Q: What chemical problem does this site pose?

A: The target, a nonstructural protein from an unclassified Microviridae virus, presents hydrophobic side chains alongside charged and polar ones. A nanobody must cover the greasy surface while giving partners to any polar groups it shields from water. All structures and binding outcomes here are computed, with no experiment behind them.

Q: These are the sequences, each numbered sequentially rather than by an antibody scheme.

Target: MKIFTVHDSKAEAYLPPFYMKTKGEALRAFETTVKDTNSQFNKYPHDYTLVELGNFDENSAAIVTHQAPLILANASEYIH

Starting binder: QVQLQESGGGLVQAGGSLRLSCAGSGRTDSIYLMAWFRQAPGKEREFVSSIKWFPATTVYRDSVKGRFTIARDNAANAVYLQMNSLKPEDTAVYYCAARATGSYDFYWGQGTQVTVSS

Predicted complex (target, then binder):
Amino acid sequence: MKIFTVHDSKAEAYLPPFYMKTKGEALRAFETTVKDTNSQFNKYPHDYTLVELGNFDENSAAIVTHQAPLILANASEYIH
Amino acid sequence: QVQLQESGGGLVQAGGSLRLSCAGSGRTDSIYLMAWFRQAPGKEREFVSSIKWFPATTVYRDSVKGRFTIARDNAANAVYLQMNSLKPEDTAVYYCAARATGSYDFYWGQGTQVTVSS
């Protein structure tokens, strides 16, 4: 499974991480939330960046992180 | 600083319904989770329900599943707890709580009394 989070630049911190099978699932969930006009991601889109942290192996319970968080999208990319 | 204010508590007969509201004010833009806790006299504060903004997730204490519903009020930066089929065992002070990104502690409201009579 892949490990994701969102950086909140106003708080200078990351939301609790979450797991999804694919990058596409995480991007779709993120876009859906950004396009919700009442969400904080819609109201302050420059503050929120989706990142991929690494992988969790369901067979060994190993967690392997990338050398640095991989930036996938900023919420402003979905707002015109 | 985040301030939380509960409303909607009161006295209701068993089988009745109440809707609690919690409105946040101050620095609310980094709140990612809101929750309800309750405390009956002489008991420890216990979890009731929570809602997380992203990924969207709701959690319920088993004893309230199917009777209580937590929901976000998108227009008011607030959260509700709809309480149906109330039982005398649900009598407690209900507290709203919130967590912000980068903080490990909850912000707490002052509480609202819910009393369910037989």
């Amino acid at each position: 499974m892949k490990i994701f989070t969102v950086h909140d630049s106003k708080a200078e911190a990351y939301l609790p991480p979450f797991y999804m099978k694919t990058k596409g699932e995480a991007l779709r969930a993120f876009e859906t939330t950004v396009k919700d006009t009442n969400s904080q991601f819609n109201k302050y889109p420059h503050d929120y960046t989706l990142v991929e942290l690494g992988n969790f192996d369901e067979n060994s319970a190993a967690i392997v992180t990338h050398q640095a968080p991989l930036i996938l999208a900023n919420a402003s990319e979905y707002i015109h | 600083q985040v301030q939380l204010q509960e409303s909607g508590g009161g006295l209701v007969q068993a089988g009745g319904s109440l809707r609690l509201s919690c409105a946040g004010s101050g620095r609310t833009d980094s709140i990612y989770l809101m929750a309800w806790f309750r405390q009956a006299p002489g008991k420890e504060r216990e979890f009731v329900s929570s809602i997380k903004w992203f990924p969207a997730t709701t959690v319920y204490r088993d004893s309230v599943k199917g009777r209580f519903t937590i929901a976000r009020d998108n227009a008011a930066n607030a959260v509700y707890l709809q309480m149906n089929s109330l039982k005398p065992e649900d009598t407690a002070v209900y507290y709203c709580a919130a967590r912000a990104t980068g903080s490990y502690d909850f912000y707490w409201g002052q509480g609202t009394q819910v009393t369910v009579s037989s």

In the first round, are asparagine in place of the binder's Trp53 and isoleucine in place of its Gly102 bad news for binding?

A: Yes, predicted binding is weaker, and no reliable pose emerges. Trp53 in CDR2 only grazes target Gln40, and Gly102 in CDR3 only grazes target Ala13. Such light contacts explain little, and neither replacement can be blamed alone.

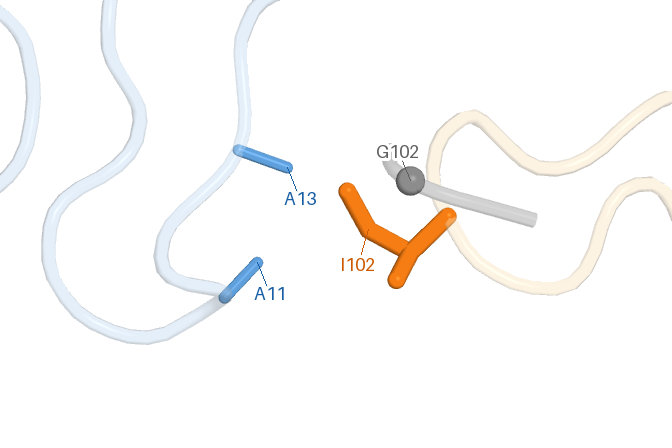
Isoleucine in place of binder Gly102 near target Ala11 and Ala13, with the old side chain gray, the new one orange and target residues blue, as in the other close-ups. In every panel, a dashed line is a polar contact in that particular model; the text counts only contacts that most of the models share.

Q: Would threonine in place of Phe54 outcompete the running best, still the starting design?

A: No, it is predicted to lose badly. This CDR2 ring nestles among target Val6 and Phe18 on strands, and Ala29, Phe30, Thr33 and Phe41 on helices. Small, polar threonine probably cannot fill that hydrophobic pocket, and the variant finds no dependable pose.

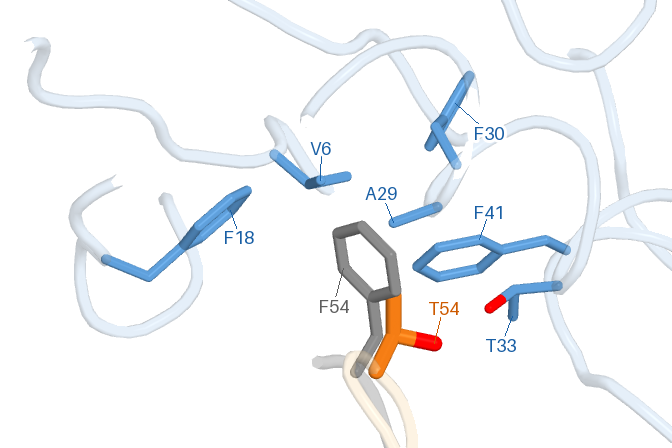
Threonine in place of Phe54, laid onto the earlier pose, among target Val6, Phe18, Phe30 and Phe41.

Q: Does methionine in place of Thr101 make a stronger binder?

A: No, a weaker one in the prediction, with an uncertain pose. Thr101 in CDR3 hydrogen-bonds to target Asp8 and rests against it and target Ala11, Ala13, Tyr14 and Leu15. Methionine lacks the hydroxyl and may be too long for the space.

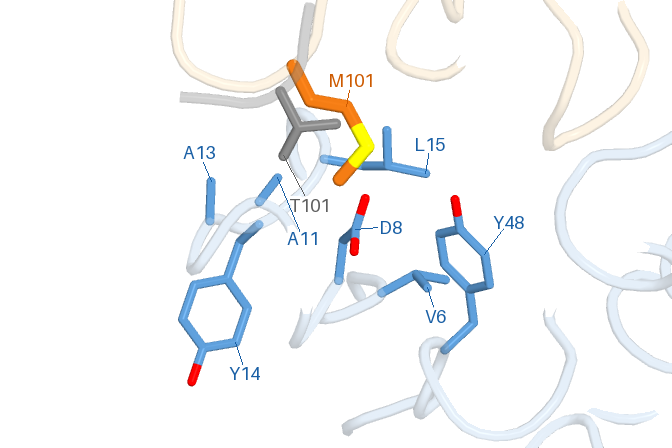
Methionine in place of Thr101 near target Asp8, Ala11, Ala13, Tyr14 and Leu15.

Q: How would isoleucine in place of Phe54 change engagement with the target?

A: It greatly weakens predicted engagement, leaving no trustworthy pose. Isoleucine is hydrophobic, so greasiness alone seems insufficient. A branched chain presumably cannot match a flat ring against the target's phenylalanines.

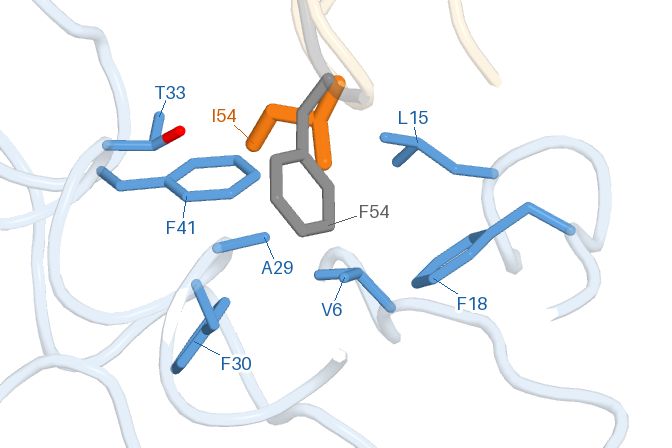
Isoleucine in place of Phe54, laid onto the earlier pose, among target Val6, Phe18, Phe30 and Phe41.

Q: Would tyrosine in place of Phe54 be a gain or a loss?

A: A large predicted loss, again without a settled pose. Tyrosine keeps the ring and adds only a hydroxyl. The likely trouble is that the pocket has no room for that group, or no partner to repay its loss of water.

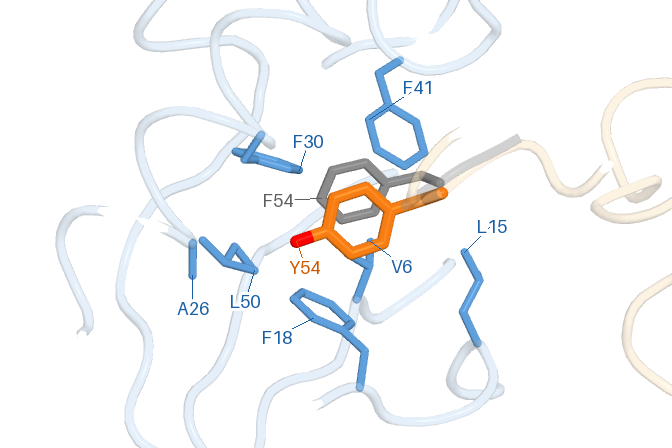
Tyrosine in place of Phe54, laid onto the earlier pose, among target Val6, Phe18, Phe30, Phe41 and Leu50.

Q: Tell me whether phenylalanine in place of the binder's Ser30 affects binding.

A: It doesn't appear to in the prediction, so serine stays. Ser30 in CDR1 hydrogen-bonds to target Asp8, whereas the ring lies against target Lys10 and Ala11. Binder Thr101 also loses its bond to Asp8, and binder Asp29 its contacts with target Tyr44 and Tyr48. The new packing may offset those losses.

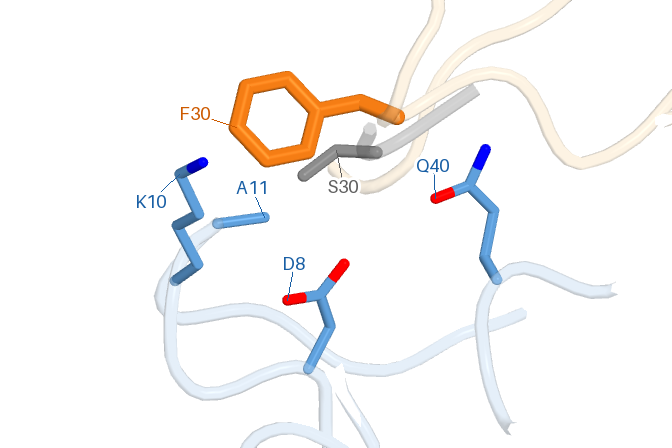
Phenylalanine in place of binder Ser30 near target Asp8, Lys10 and Ala11.

Q: Is glycine in place of Phe54 bad news for binding?

A: Yes, very bad news in the model, which gives no reliable pose. With no side chain, glycine presumably leaves the pocket empty, and it may loosen the loop too.

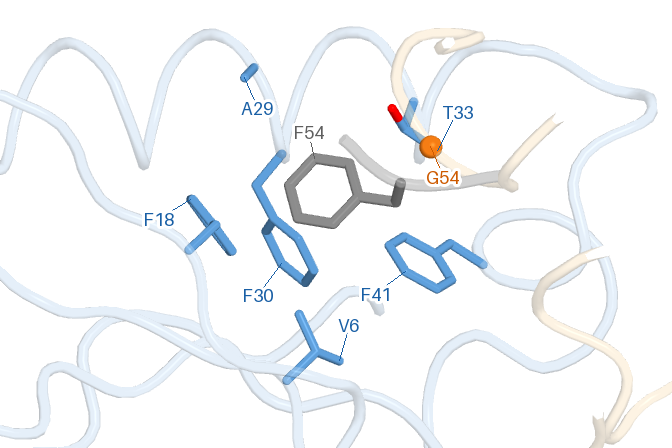
Glycine in place of Phe54, laid onto the earlier pose, near target Val6, Phe18, Phe30 and Phe41.

Q: Would glutamate in place of Pro55 outcompete the running best?

A: No, it is expected to lose by a wide margin, with its pose unresolved. Pro55 rests on target Phe18. Glutamate brings a charge to that nonpolar contact and gives up the backbone rigidity that may position the neighbouring binder Phe54.

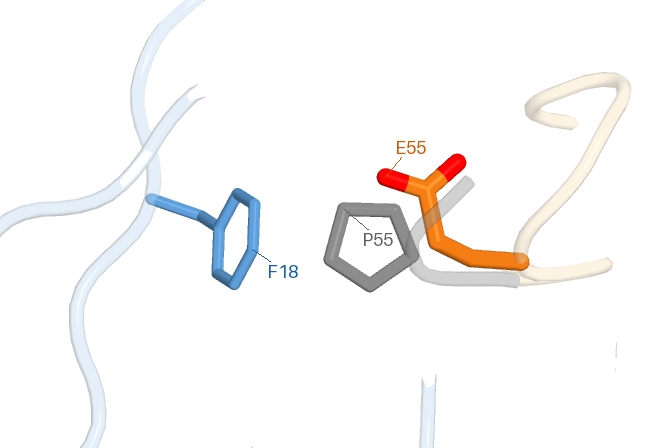
Glutamate in place of Pro55, laid onto the earlier pose, near target Phe18.

Q: Does glutamine in place of the binder's Asp29 make a stronger binder?

A: Yes, much stronger by prediction, and it becomes the running best. Asp29 in CDR1 leans on target Tyr44 and makes a backbone hydrogen bond with target Tyr48. Glutamine keeps both, adds packing against target Lys10 and hydrogen-bonds to target Asp47. Its longer, neutral side chain can donate a hydrogen bond to a carboxylate that aspartate would tend to repel, which plausibly explains the gain.

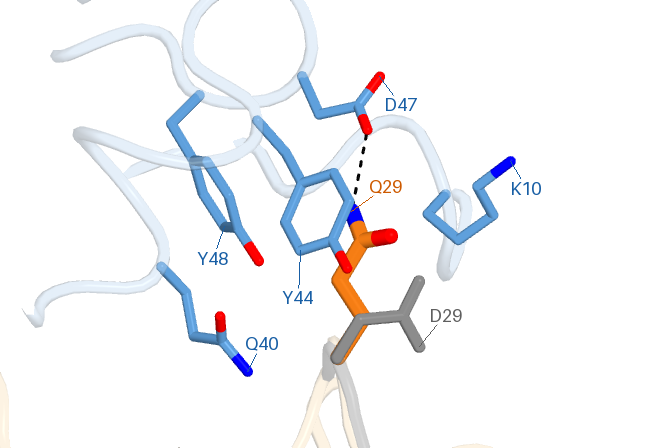
Glutamine in place of binder Asp29 near target Lys10, Tyr44, Asp47 and Tyr48.

Q: How would tryptophan in place of Tyr32, together with aspartate in place of Gly102, change engagement?

A: Predicted engagement falls sharply, and no convincing pose remains. Tyr32 in CDR1 lies against target Leu15 and Pro16, while Gly102 just brushes target Ala13. The larger ring might crowd its neighbours, or the new charge might sit poorly, but the pair doesn't separate those possibilities.

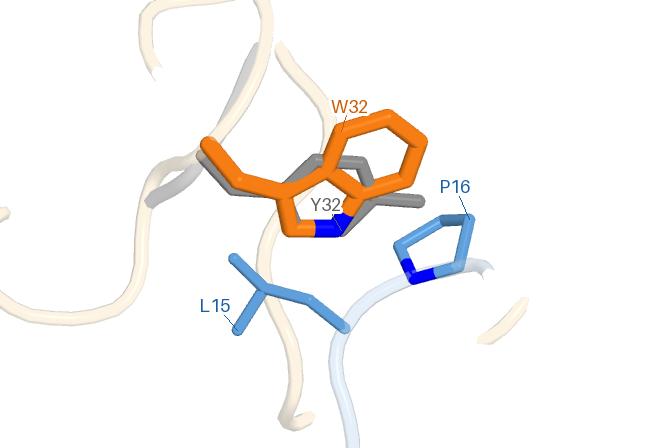
Tryptophan in place of Tyr32 near target Leu15 and Pro16.

Q: Would asparagine in place of Pro55 be a gain or a loss?

A: A heavy predicted loss, with no dependable pose. Asparagine is neutral, so charge alone is unlikely to explain the glutamate result. Both give up proline's constrained backbone and its nonpolar contact with target Phe18.

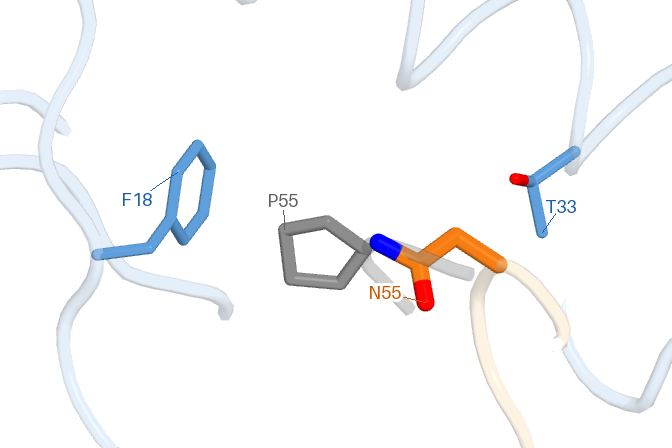
Asparagine in place of Pro55, laid onto the earlier pose, near target Phe18 and Thr33.

Q: Tell me whether lysine in place of Arg99 affects binding.

A: Predicted binding is about the same, and arginine stays. Neither side chain at this CDR3 position keeps a steady contact with the target, and the positive charge is preserved.

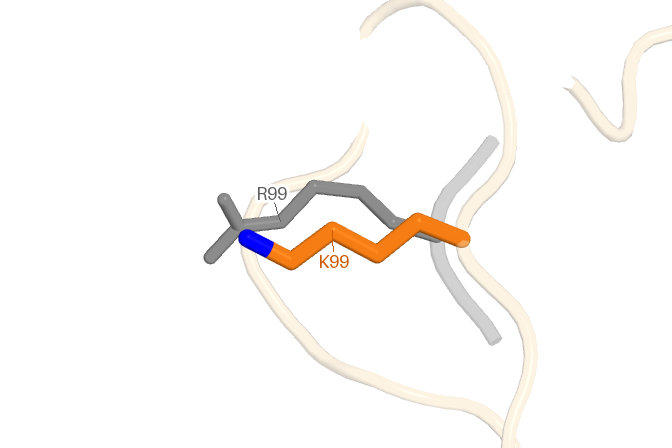
Lysine in place of Arg99, with no target residue close enough to be drawn.

Q: Are phenylalanine in place of Trp53 and arginine in place of Ser103 bad news for binding?

A: No, they are good news in the prediction, and both join Gln29 in the running best. Trp53 by now rests against target Gln40, whereas Phe53 only skims target Thr33. Position 103 in CDR3 has no lasting target contact with either side chain. The contacts don't explain the gain, and neither replacement can take the credit alone.

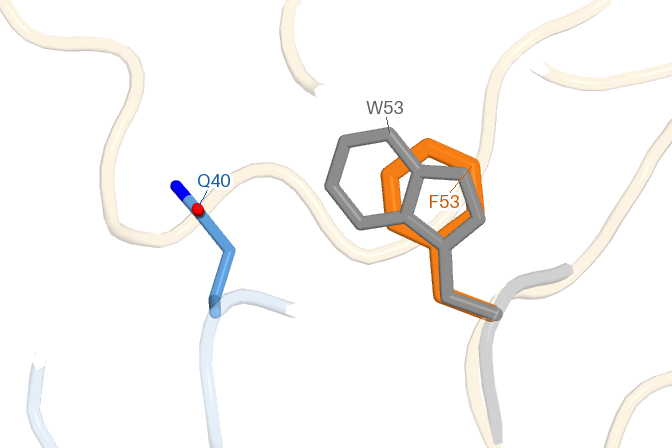
Phenylalanine in place of Trp53 near target Gln40.

Q: Would methionine in place of the binder's Ser30 outcompete the running best?

A: No, it is predicted to fall far behind. Methionine trades the hydrogen bond to target Asp8 for packing on target Ala11, and binder Thr101 loses its bond to Asp8 as well. Phenylalanine sheds the same bonds without a net cost, though in an earlier design. Its added contact with target Lys10 may compensate in a way methionine cannot.

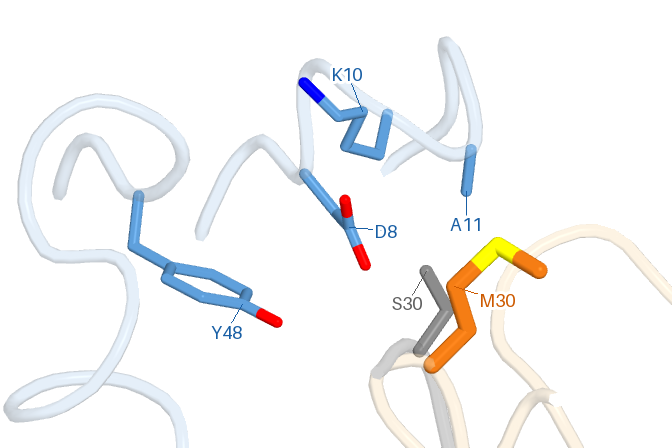
Methionine in place of binder Ser30 near target Asp8, Lys10 and Ala11.

Q: Does arginine in place of Lys52 make a stronger binder?

A: Yes, stronger as modelled, and it is carried forward. Lys52 in CDR2 has no steady target contact. Arginine lies against target Pro16 and hydrogen-bonds to its backbone. Since the charge is unchanged, the gain probably comes from the reach and shape of the flat guanidinium group.

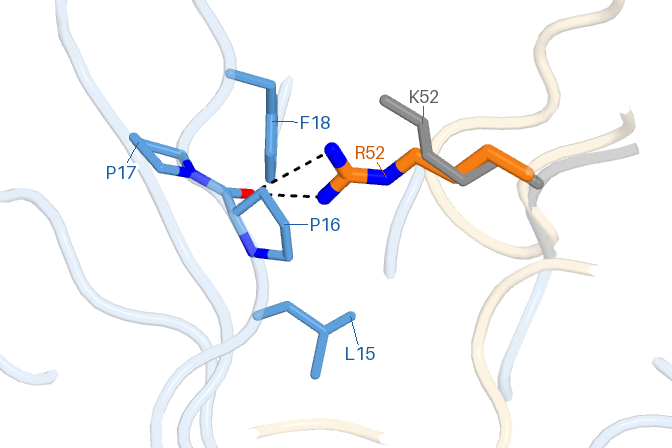
Arginine in place of Lys52 near target Leu15, Pro16, Pro17 and Phe18.

Q: How would glutamine in place of Arg27, together with phenylalanine in place of Pro55, change engagement?

A: They weaken predicted engagement severely, and the pose becomes uncertain. Arg27 in CDR1 sits near the like charge of target Lys10, so a neutral residue could ease repulsion. But Pro55 is also lost from its seat on target Phe18. The other proline replacements make that the likelier cause, although this pair cannot prove it.

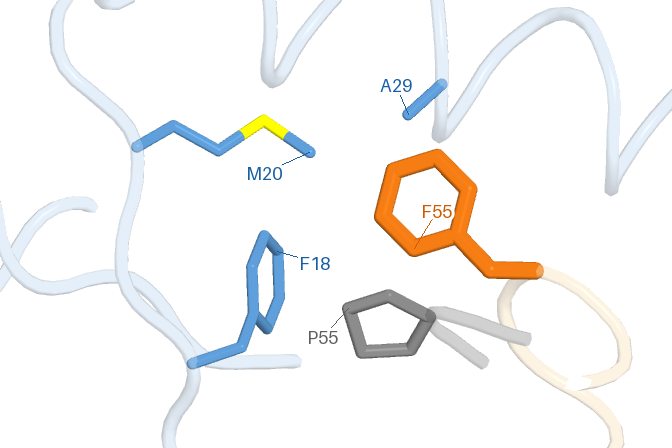
Phenylalanine in place of Pro55 near target Phe18, Met20 and Ala29.

Q: Would serine in place of the binder's Gln29 be a gain or a loss?

A: A predicted loss, so glutamine stays. Serine keeps the contact with target Tyr44 and the backbone bond with target Tyr48, but loses target Lys10 and Asp47. Binder Thr28 also loses its backbone hydrogen bond with target Gln40. Serine is neutral too, which suggests that glutamine's reach matters beyond the removal of aspartate's charge.

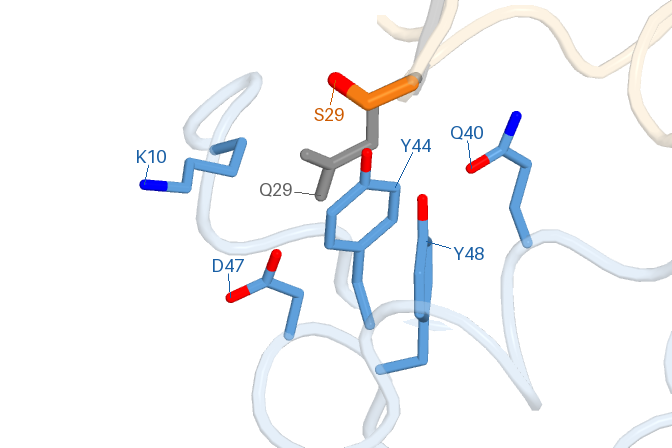
Serine in place of binder Gln29 near target Lys10, Gln40, Tyr44, Asp47 and Tyr48.

Q: Which design is best overall?

A: The one carrying Gln29, Arg52, Phe53 and Arg103. It is predicted to bind far better than the start, with a confidently modelled interface.

Final binder: QVQLQESGGGLVQAGGSLRLSCAGSGRTQSIYLMAWFRQAPGKEREFVSSIRFFPATTVYRDSVKGRFTIARDNAANAVYLQMNSLKPEDTAVYYCAARATGRYDFYWGQGTQVTVSS

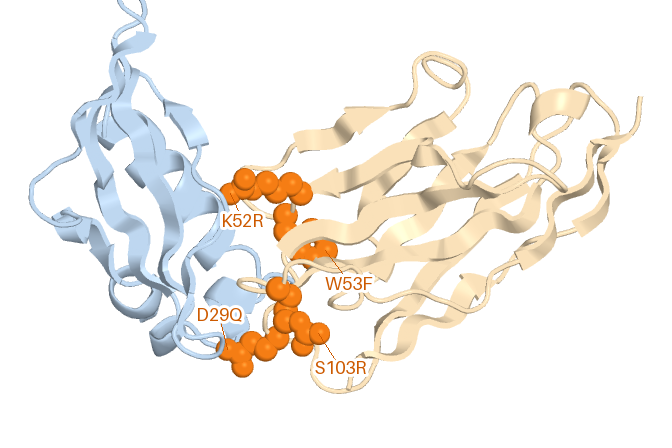
The whole final complex, with the target pale blue, the binder pale orange and the side chains that differ from the start as orange spheres.

Q: What does this target want from a binder?

A: The predictions favor phenylalanine at binder position 54, filling the hydrophobic pocket, with proline at 55 against target Phe18. Around that core, they favor small hydroxyl side chains at 30 and 101 for target Asp8, a long neutral donor at 29 for target Asp47, and arginine at 52 for the backbone of target Pro16. Binder Tyr32 covers target Leu15 and Pro16, while binder Thr28 and framework Asn74 make backbone hydrogen bonds with target Gln40 and Asn38, though none of the three is tested alone. Phe53 and Arg103 are supported only as a pair.

The predictions argue against a smaller, branched or hydroxyl-bearing side chain at binder position 54, replacing Pro55, methionine at 30 or 101, and a short or acidic residue at 29.